Biochemist: The target is the putative cytosolic iron-sulfur protein assembly protein CIAO1-like protein from Smittium culicis, possibly one domain of it.

Target sequence: MCKLTEIQVLTGHEGQVWKVRWNPAGDRLLSCSGDKSIRLWAPLNPSILKQIHSPPSRKDSGWTCLFNLDNAHKRAVRHVCFEPTSGQVFASASFDGTCAIWDQNYSKGS

Starting nanobody, numbered sequentially: QVQLQESGGGLVQAGGSLRLSCAASGNTLIRLAMGWYRQAPGKEREFVAAIDPDGKTYYADSVKGRFTISRDNAKNTVYLQMNSLKPEDTAVYYCASLLYDYWGQGTQVTVSS

A model of the two together, with the target as the first chain:
Amino acid sequence: MCKLTEIQVLTGHEGQVWKVRWNPAGDRLLSCSGDKSIRLWAPLNPSILKQIHSPPSRKDSGWTCLFNLDNAHKRAVRHVCFEPTSGQVFASASFDGTCAIWDQNYSKGS
Amino acid sequence: QVQLQESGGGLVQAGGSLRLSCAASGNTLIRLAMGWYRQAPGKEREFVAAIDPDGKTYYADSVKGRFTISRDNAKNTVYLQMNSLKPEDTAVYYCASLLYDYWGQGTQVTVSS
Repeated sequence: MCKLTEIQVLTGHEGQVWKVRWNPAGDRLLSCSGDKSIRLWAPLNPSILKQIHSPPSRKDSGWTCLFNLDNAHKRAVRHVCFEPTSGQVFASASFDGTCAIWDQNYSKGS
Repeated sequence: QVQLQESGGGLVQAGGSLRLSCAASGNTLIRLAMGWYRQAPGKEREFVAAIDPDGKTYYADSVKGRFTISRDNAKNTVYLQMNSLKPEDTAVYYCASLLYDYWGQGTQVTVSS
């Protein structure tokens, strides 16, 4: 039976984290929270992403927050999911009564 | 869409200091992880420093204690304060958004002995 080892705790959300989701490629993690935000996480060194076949073993190659969409919704964000083929686009759902569609290749805060 | 413009490079004597700036067009820099990389002649580009959206900072071992990355949200600008410079710090320094694999044009830093 495999041993479970915690390799990193991702901090930054200031409310309940309701969901996490891997992108289709498995190299990015999406999270949503009662703090009304959505965060995207990945290993810090982009060149490692092309060659990563095992968990990060060093602090400088650990997971970090690449993007904090701190005004994604007006209330808690309860669900997120990636578009299942490319992972370029993701959707979010909130207690504010809306769903939103987000493009990862865009950094504007519309 | 977003354009990154580095400035502040130049020639400096060993032991000296420089402050690099990276200004972004647009208003979303504060939501992004930003970083500095450098490339010396004949070498591969290497990580120098990064700052996440919460202000947490990360450094390569070779610069830890000498370089400081910071962010000014009002100016939409990221800085790299470089102290106690050594000739081995000579390189073109690049500002980058880590989310998009997007790079500035670079600024030359030359440290003379």

Structural biologist: Every structure and every effect on binding here comes from computation rather than measurement.

Biochemist: What does A33L+P53I+D54Y+L98Y do to the nanobody?

Structural biologist: Predicted binding is much weaker, with no reliable pose. In the starting design, A33 in CDR1 pairs its backbone with target L66. In CDR2, P53 rests on target C65, F67 and N68, and D54 forms a salt bridge with target R39. L98 in CDR3 only grazes the target. Crowding or the lost charge could be responsible.

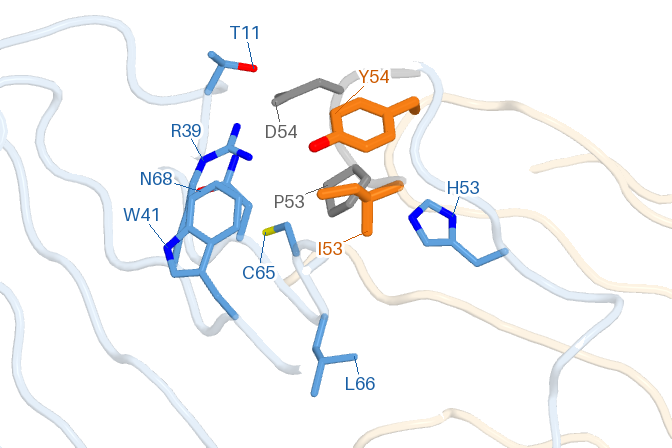
P53I and D54Y near target R39, C65 and N68, with old side chains gray, new ones orange and target residues blue. The close-ups each come from a single predicted structure, whose polar contacts are dashed; the text counts only contacts that most of the models share.

Biochemist: And T28E+R31N+D54Y?

Structural biologist: It is predicted to bind much worse and finds no dependable pose. T28 has no steady partner, but the other replacements remove the charges that let R31 in CDR1 pair with target D70 and D54 with target R39.

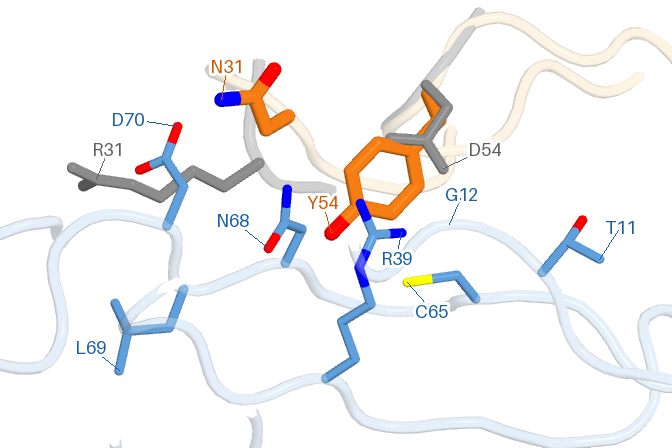
D54Y and R31N, laid onto the earlier pose, near target R39, N68 and D70.

Biochemist: How about D52S+D54E+Y100F?

Structural biologist: Predicted binding is weaker, and the placement is uncertain. D52 only brushes target T64 and C65, while Y100 in CDR3 lies against target N105 and Y106. Glutamate preserves the charge at 54 but lengthens its reach, which might matter, though the replacements cannot be separated.

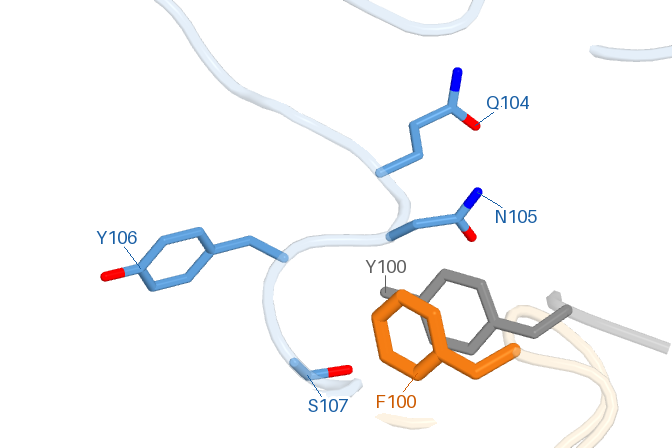
Y100F beside target Q104, N105 and Y106.

Biochemist: What happens with R31P+K56E+L98M?

Structural biologist: Predicted binding is about the same. Proline gives up the backbone hydrogen bond to target N68 and the salt bridge to D70, and E56 in CDR2 loses lysine's hydrogen bond to target T11. The pose shifts, however: M98 packs against target L44, and I30 against target F67 and L69. That hydrophobic contact may offset the losses.

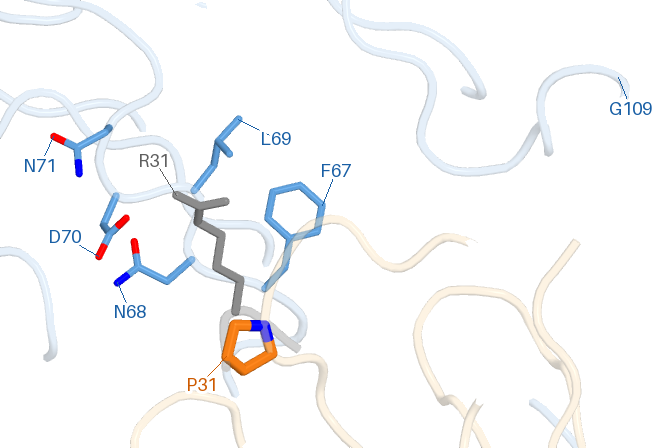
R31P near target F67, N68 and D70.

Biochemist: What about D52H alone?

Structural biologist: Predicted binding is far weaker, with no trustworthy pose. Aspartate makes only light contact with target T64 and C65, so I infer that the ring fits poorly there or disturbs CDR2.

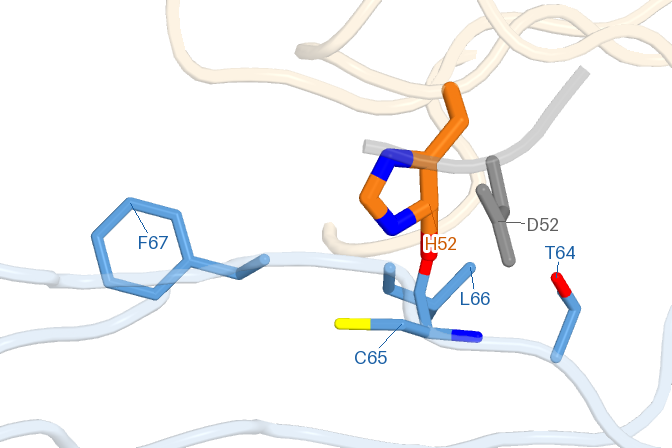
D52H beside target T64 and C65.

Biochemist: And R31K?

Structural biologist: Predicted binding is essentially unchanged. Lysine retains the backbone bond to target N68 and the salt bridge to D70. Arginine's packing against target N68 and L69 goes, apparently at little cost.

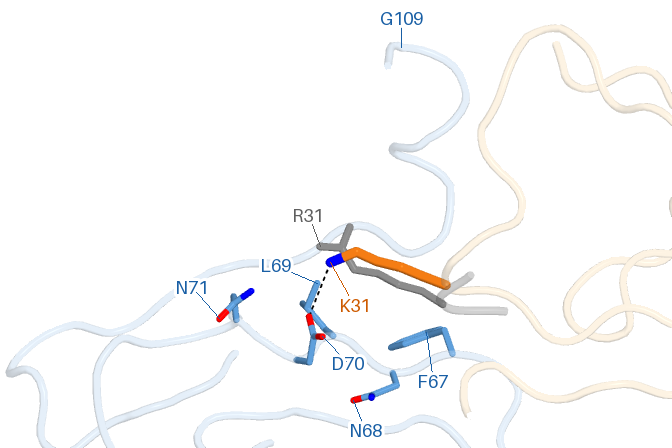
R31K near target N68, L69 and D70.

Biochemist: What does L32N do?

Structural biologist: It is predicted to bind better and becomes the incumbent. Both side chains at this CDR1 position merely graze target L66 and F67, so the benefit looks indirect. The pose shifts, P53 gains packing on target L66, and L98 gains a backbone hydrogen bond to target R28.

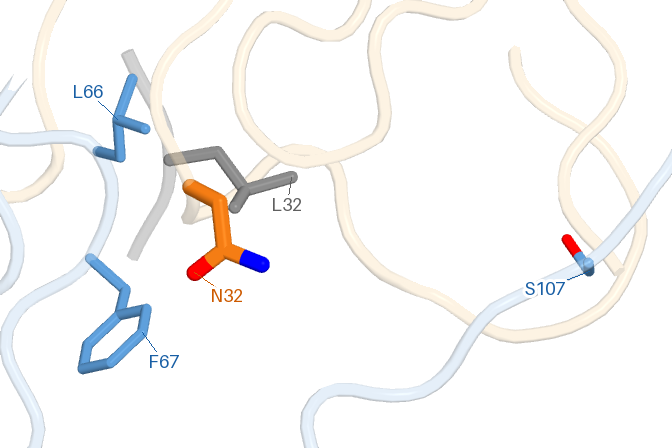
L32N near target L66 and F67.

Biochemist: With N32 in place, what about N27L+D52N+L99A?

Structural biologist: Predicted binding is stronger, making this the incumbent. N52 hydrogen-bonds to target T64, which aspartate hardly reached; the amide adds a donor at similar size. A99 in CDR3 keeps its backbone bond to target R28 and its packing on L66, but leaves F67. R31 now lies on F67 and bonds to the backbone of target N68 and D70. L27 in CDR1 just skims target S110. The credit belongs to the set.

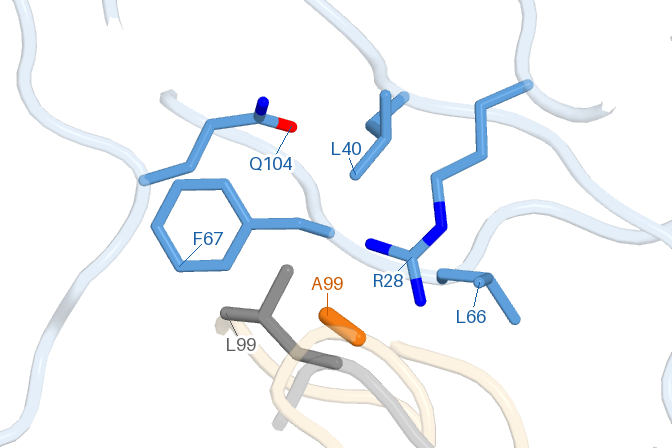
L99A near target R28, L66 and F67.

Biochemist: How does P53S+D54S+Y102W fare?

Structural biologist: It is predicted to bind far worse, without a credible pose. Serines replace both the rigid proline lying along target C65 to N68 and the acid paired with target R39. Y102 in CDR3 has only glancing contacts, so I suspect the CDR2 replacements.

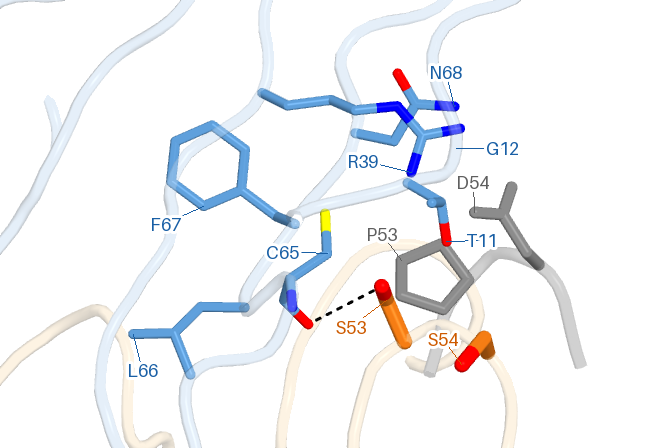
P53S and D54S near target R39, C65 and F67.

Biochemist: And A33Y?

Structural biologist: Predicted binding is much weaker. Tyrosine keeps the backbone pairing with target L66 and adds packing on T64, but the pose moves. R31 leaves target F67, A50 leaves target L44, and L98 loses its bond to target R28. The ring seems to pry the surrounding interface apart.

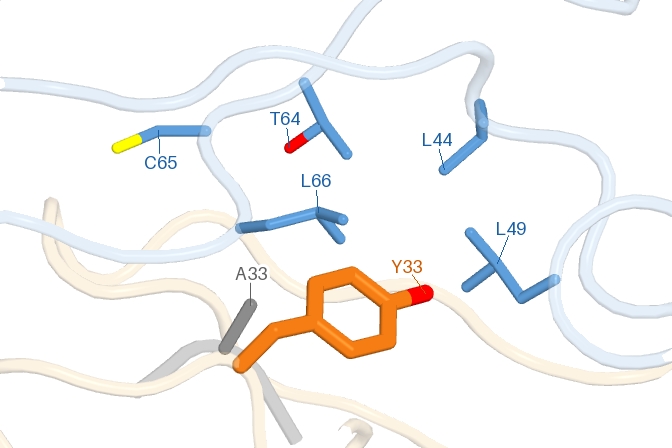
A33Y near target L44, T64 and L66.

Biochemist: What about L29F?

Structural biologist: There is no real change in predicted binding, so the incumbent stays. Neither side chain at this CDR1 position steadily touches the target, although A99 picks up contact with target F67.

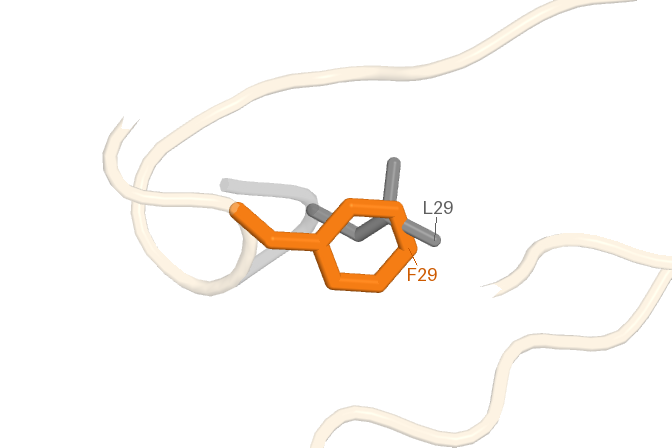
L29F, with no target residue close enough to be drawn.

Biochemist: And T28S+L29F+I30S+Y102T?

Structural biologist: This design is predicted to bind better and takes over as incumbent. S28 grazes target G109, where threonine grazed S110. Positions 29 and 30 still have no steady partner, and T102 drops tyrosine's light contacts. Elsewhere, L98 gains packing on target L44, while P53 loses target L66 and Y100 loses target F67. These contacts do not readily explain the gain, and L29F alone was neutral.

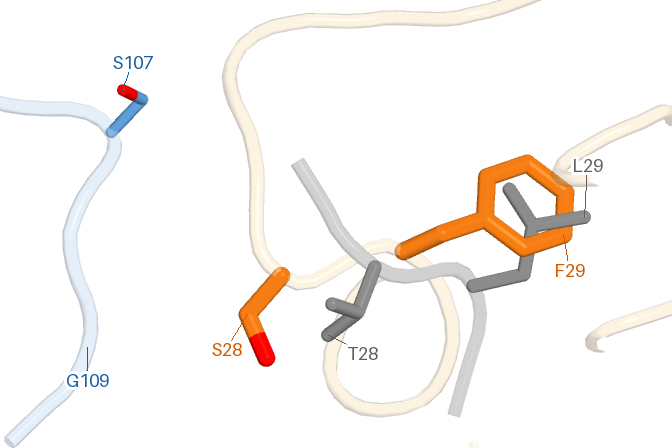
T28S and L29F near target S107 and G109.

Biochemist: From there, what does L27M+S28D+P53T+Y58R do?

Structural biologist: Predicted binding is far weaker. Positions 27 and 28 have little contact to lose. T53 keeps target N68 but loses C65 and F67. In CDR2, arginine at 58 touches target L44 and G62 but gives up tyrosine's packing and hydrogen bond with T64. Those losses along the target strand are the likeliest cause.

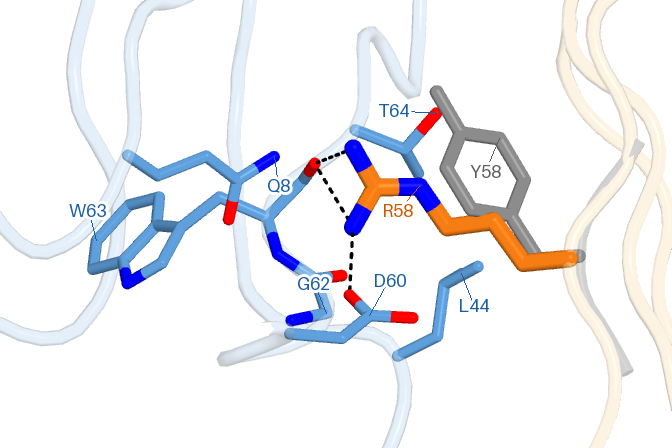
Y58R near target L44, G62 and T64.

Biochemist: What about N32I+P53L+D54L+A99W?

Structural biologist: It is predicted to bind much worse, and no pose is convincing. N32 now rests on target F67, and A99 on target L66. These replacements add hydrophobic bulk at both sites while removing the proline and the acid facing target R39, so several causes are plausible.

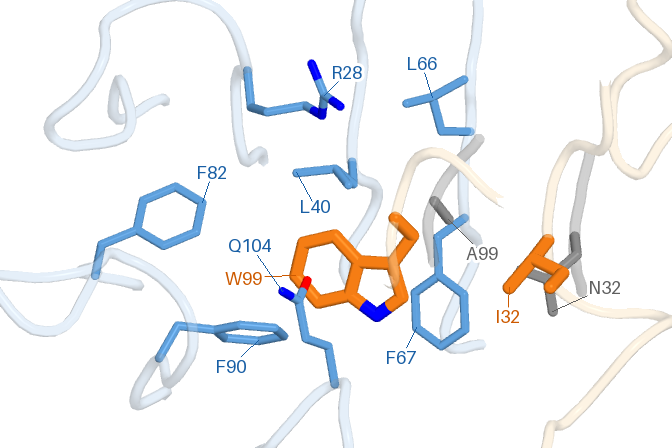
A99W and N32I near target R28, L66 and F67.

Biochemist: And A33T+A50P+D54E+K56L?

Structural biologist: Predicted binding is far weaker, with the pose unresolved. Threonine adds a branch beside target L66, and proline could distort the start of CDR2, where A50 meets target L44. Glutamate may also misplace the charge facing target R39. K56 has no steady contact in the incumbent.

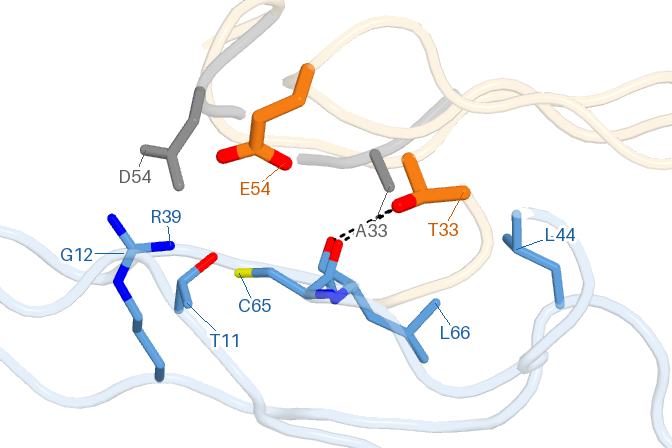
A33T and D54E near target R39, C65 and L66.

Biochemist: What does R31S do by itself?

Structural biologist: It is predicted to bind worse. Serine keeps the backbone pairing with target N68 and adds a hydrogen bond to that backbone, but loses arginine's packing and its hold on target D70. N32 also leaves target F67. A long side chain seems useful in this pose, though the earlier proline design apparently compensated by shifting.

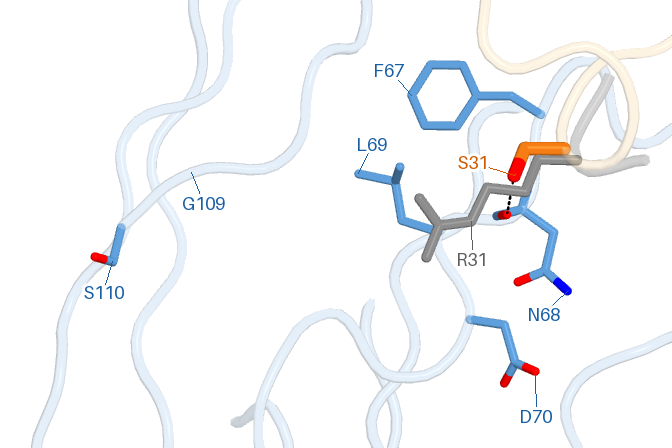
R31S near target F67, N68 and D70.

Biochemist: How about G26Y+R31V+A50V?

Structural biologist: Predicted binding is much weaker. V31 retains only the backbone bond to target N68, while Y26 in CDR1 just brushes target K108. V50 still meets target L44, but L98 no longer does, perhaps through crowding, and N32 loses target F67. Losing arginine probably contributes.

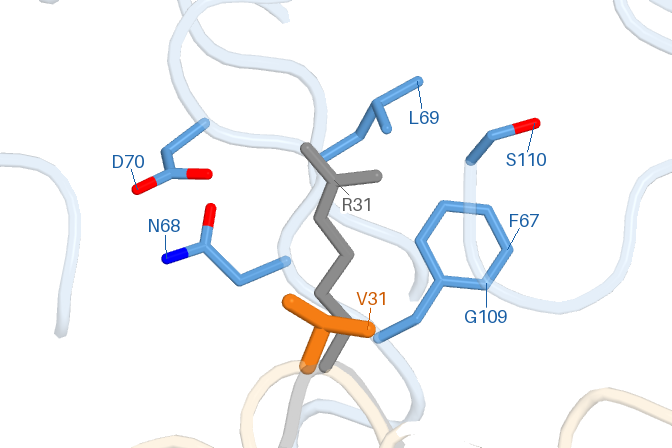
R31V near target F67, N68 and D70.

Biochemist: And R31F+A50M+K56S+Y100W?

Structural biologist: This design is predicted to bind far worse, despite new packing. F31 covers target F67 to L69 but cannot pair with D70. W100 reaches target L40, F67, F90 and Q104, which tyrosine touched lightly at most. M50 stays on target L44, and position 56 remains out of contact. Yet the pose shifts, pulling framework F47 off target L44, P53 off target C65 and D54 off target R39. The added contacts evidently do not compensate.

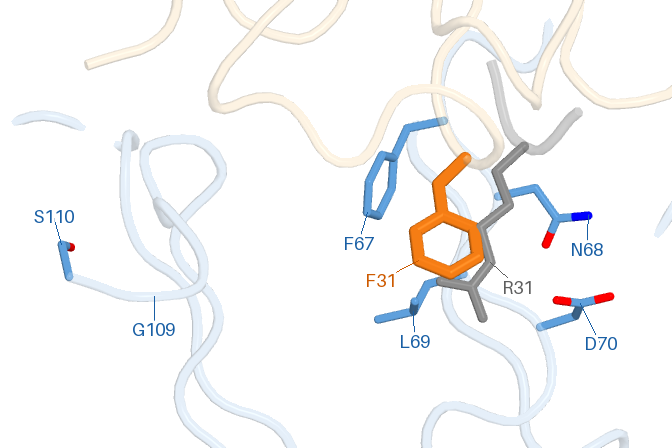
R31F near target F67, L69 and D70.

Biochemist: What about L98P?

Structural biologist: Predicted binding is about level, so the incumbent stays. Proline keeps the backbone bond to target R28 and the packing on L66, suggesting that the lost contact with target L44 is dispensable.

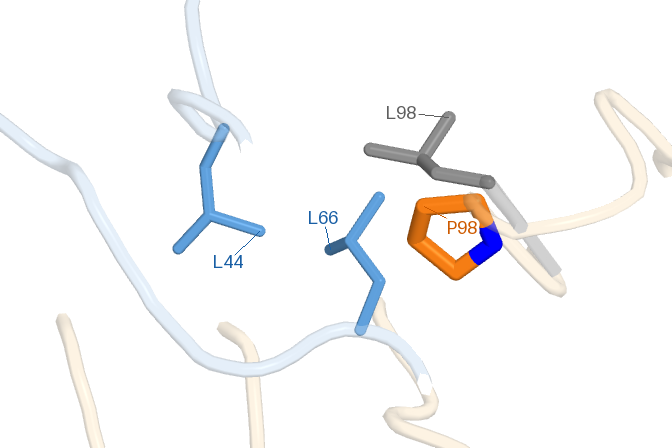
L98P near target L44 and L66.

Biochemist: Which design is best overall?

Structural biologist: The one carrying N27L+T28S+L29F+I30S+L32N+D52N+L99A+Y102T. It has a confidently modelled interface and is predicted to bind far better than the start.

Its sequence: QVQLQESGGGLVQAGGSLRLSCAASGLSFSRNAMGWYRQAPGKEREFVAAINPDGKTYYADSVKGRFTISRDNAKNTVYLQMNSLKPEDTAVYYCASLAYDTWGQGTQVTVSS

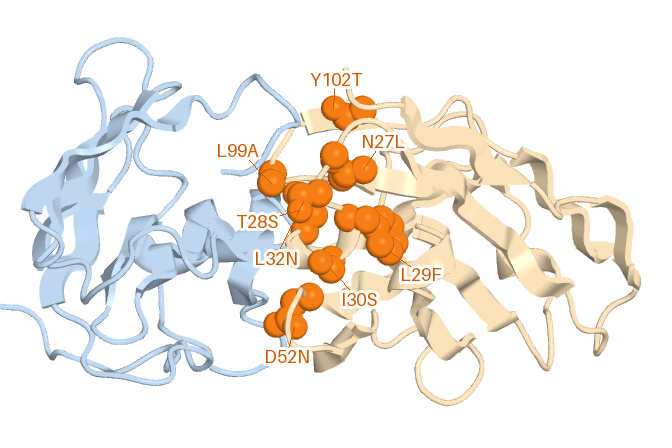
The whole final complex, with the target pale blue, the binder pale orange and side chains that differ from the start as orange spheres.

Biochemist: So what does this target want from a binder?

Structural biologist: The predictions favor a close fit along the target strand from T64 to N68, with binder positions 31 and 33 pairing backbone to backbone. They favor alanine at 33 and a long, basic side chain at 31 to reach target D70: arginine, although lysine did as well in the starting design. At 32, asparagine is preferred to leucine.

In CDR2, the favored set is N52 and Y58 hydrogen-bonding to target T64, P53 lying along the strand, and D54 pairing with target R39. Every design replacing P53 or D54 has weaker predicted binding, though neither was changed alone.

Target L44 is met by the binder's F47, A50, Y58 and L98, with framework Y37 bonding to its backbone. In CDR3, positions 98 and 99 offer backbone bonds to target R28 and modest nonpolar side chains to L66, with leucine or proline at 98 and alanine at 99.

The clearest things to avoid are tyrosine at 33, histidine at 52 and serine at 31. Larger residues at 50 look unpromising too, though only in combinations. Overall, the predictions favor preserving the strand pairing and its flanking salt bridges over adding hydrophobic bulk.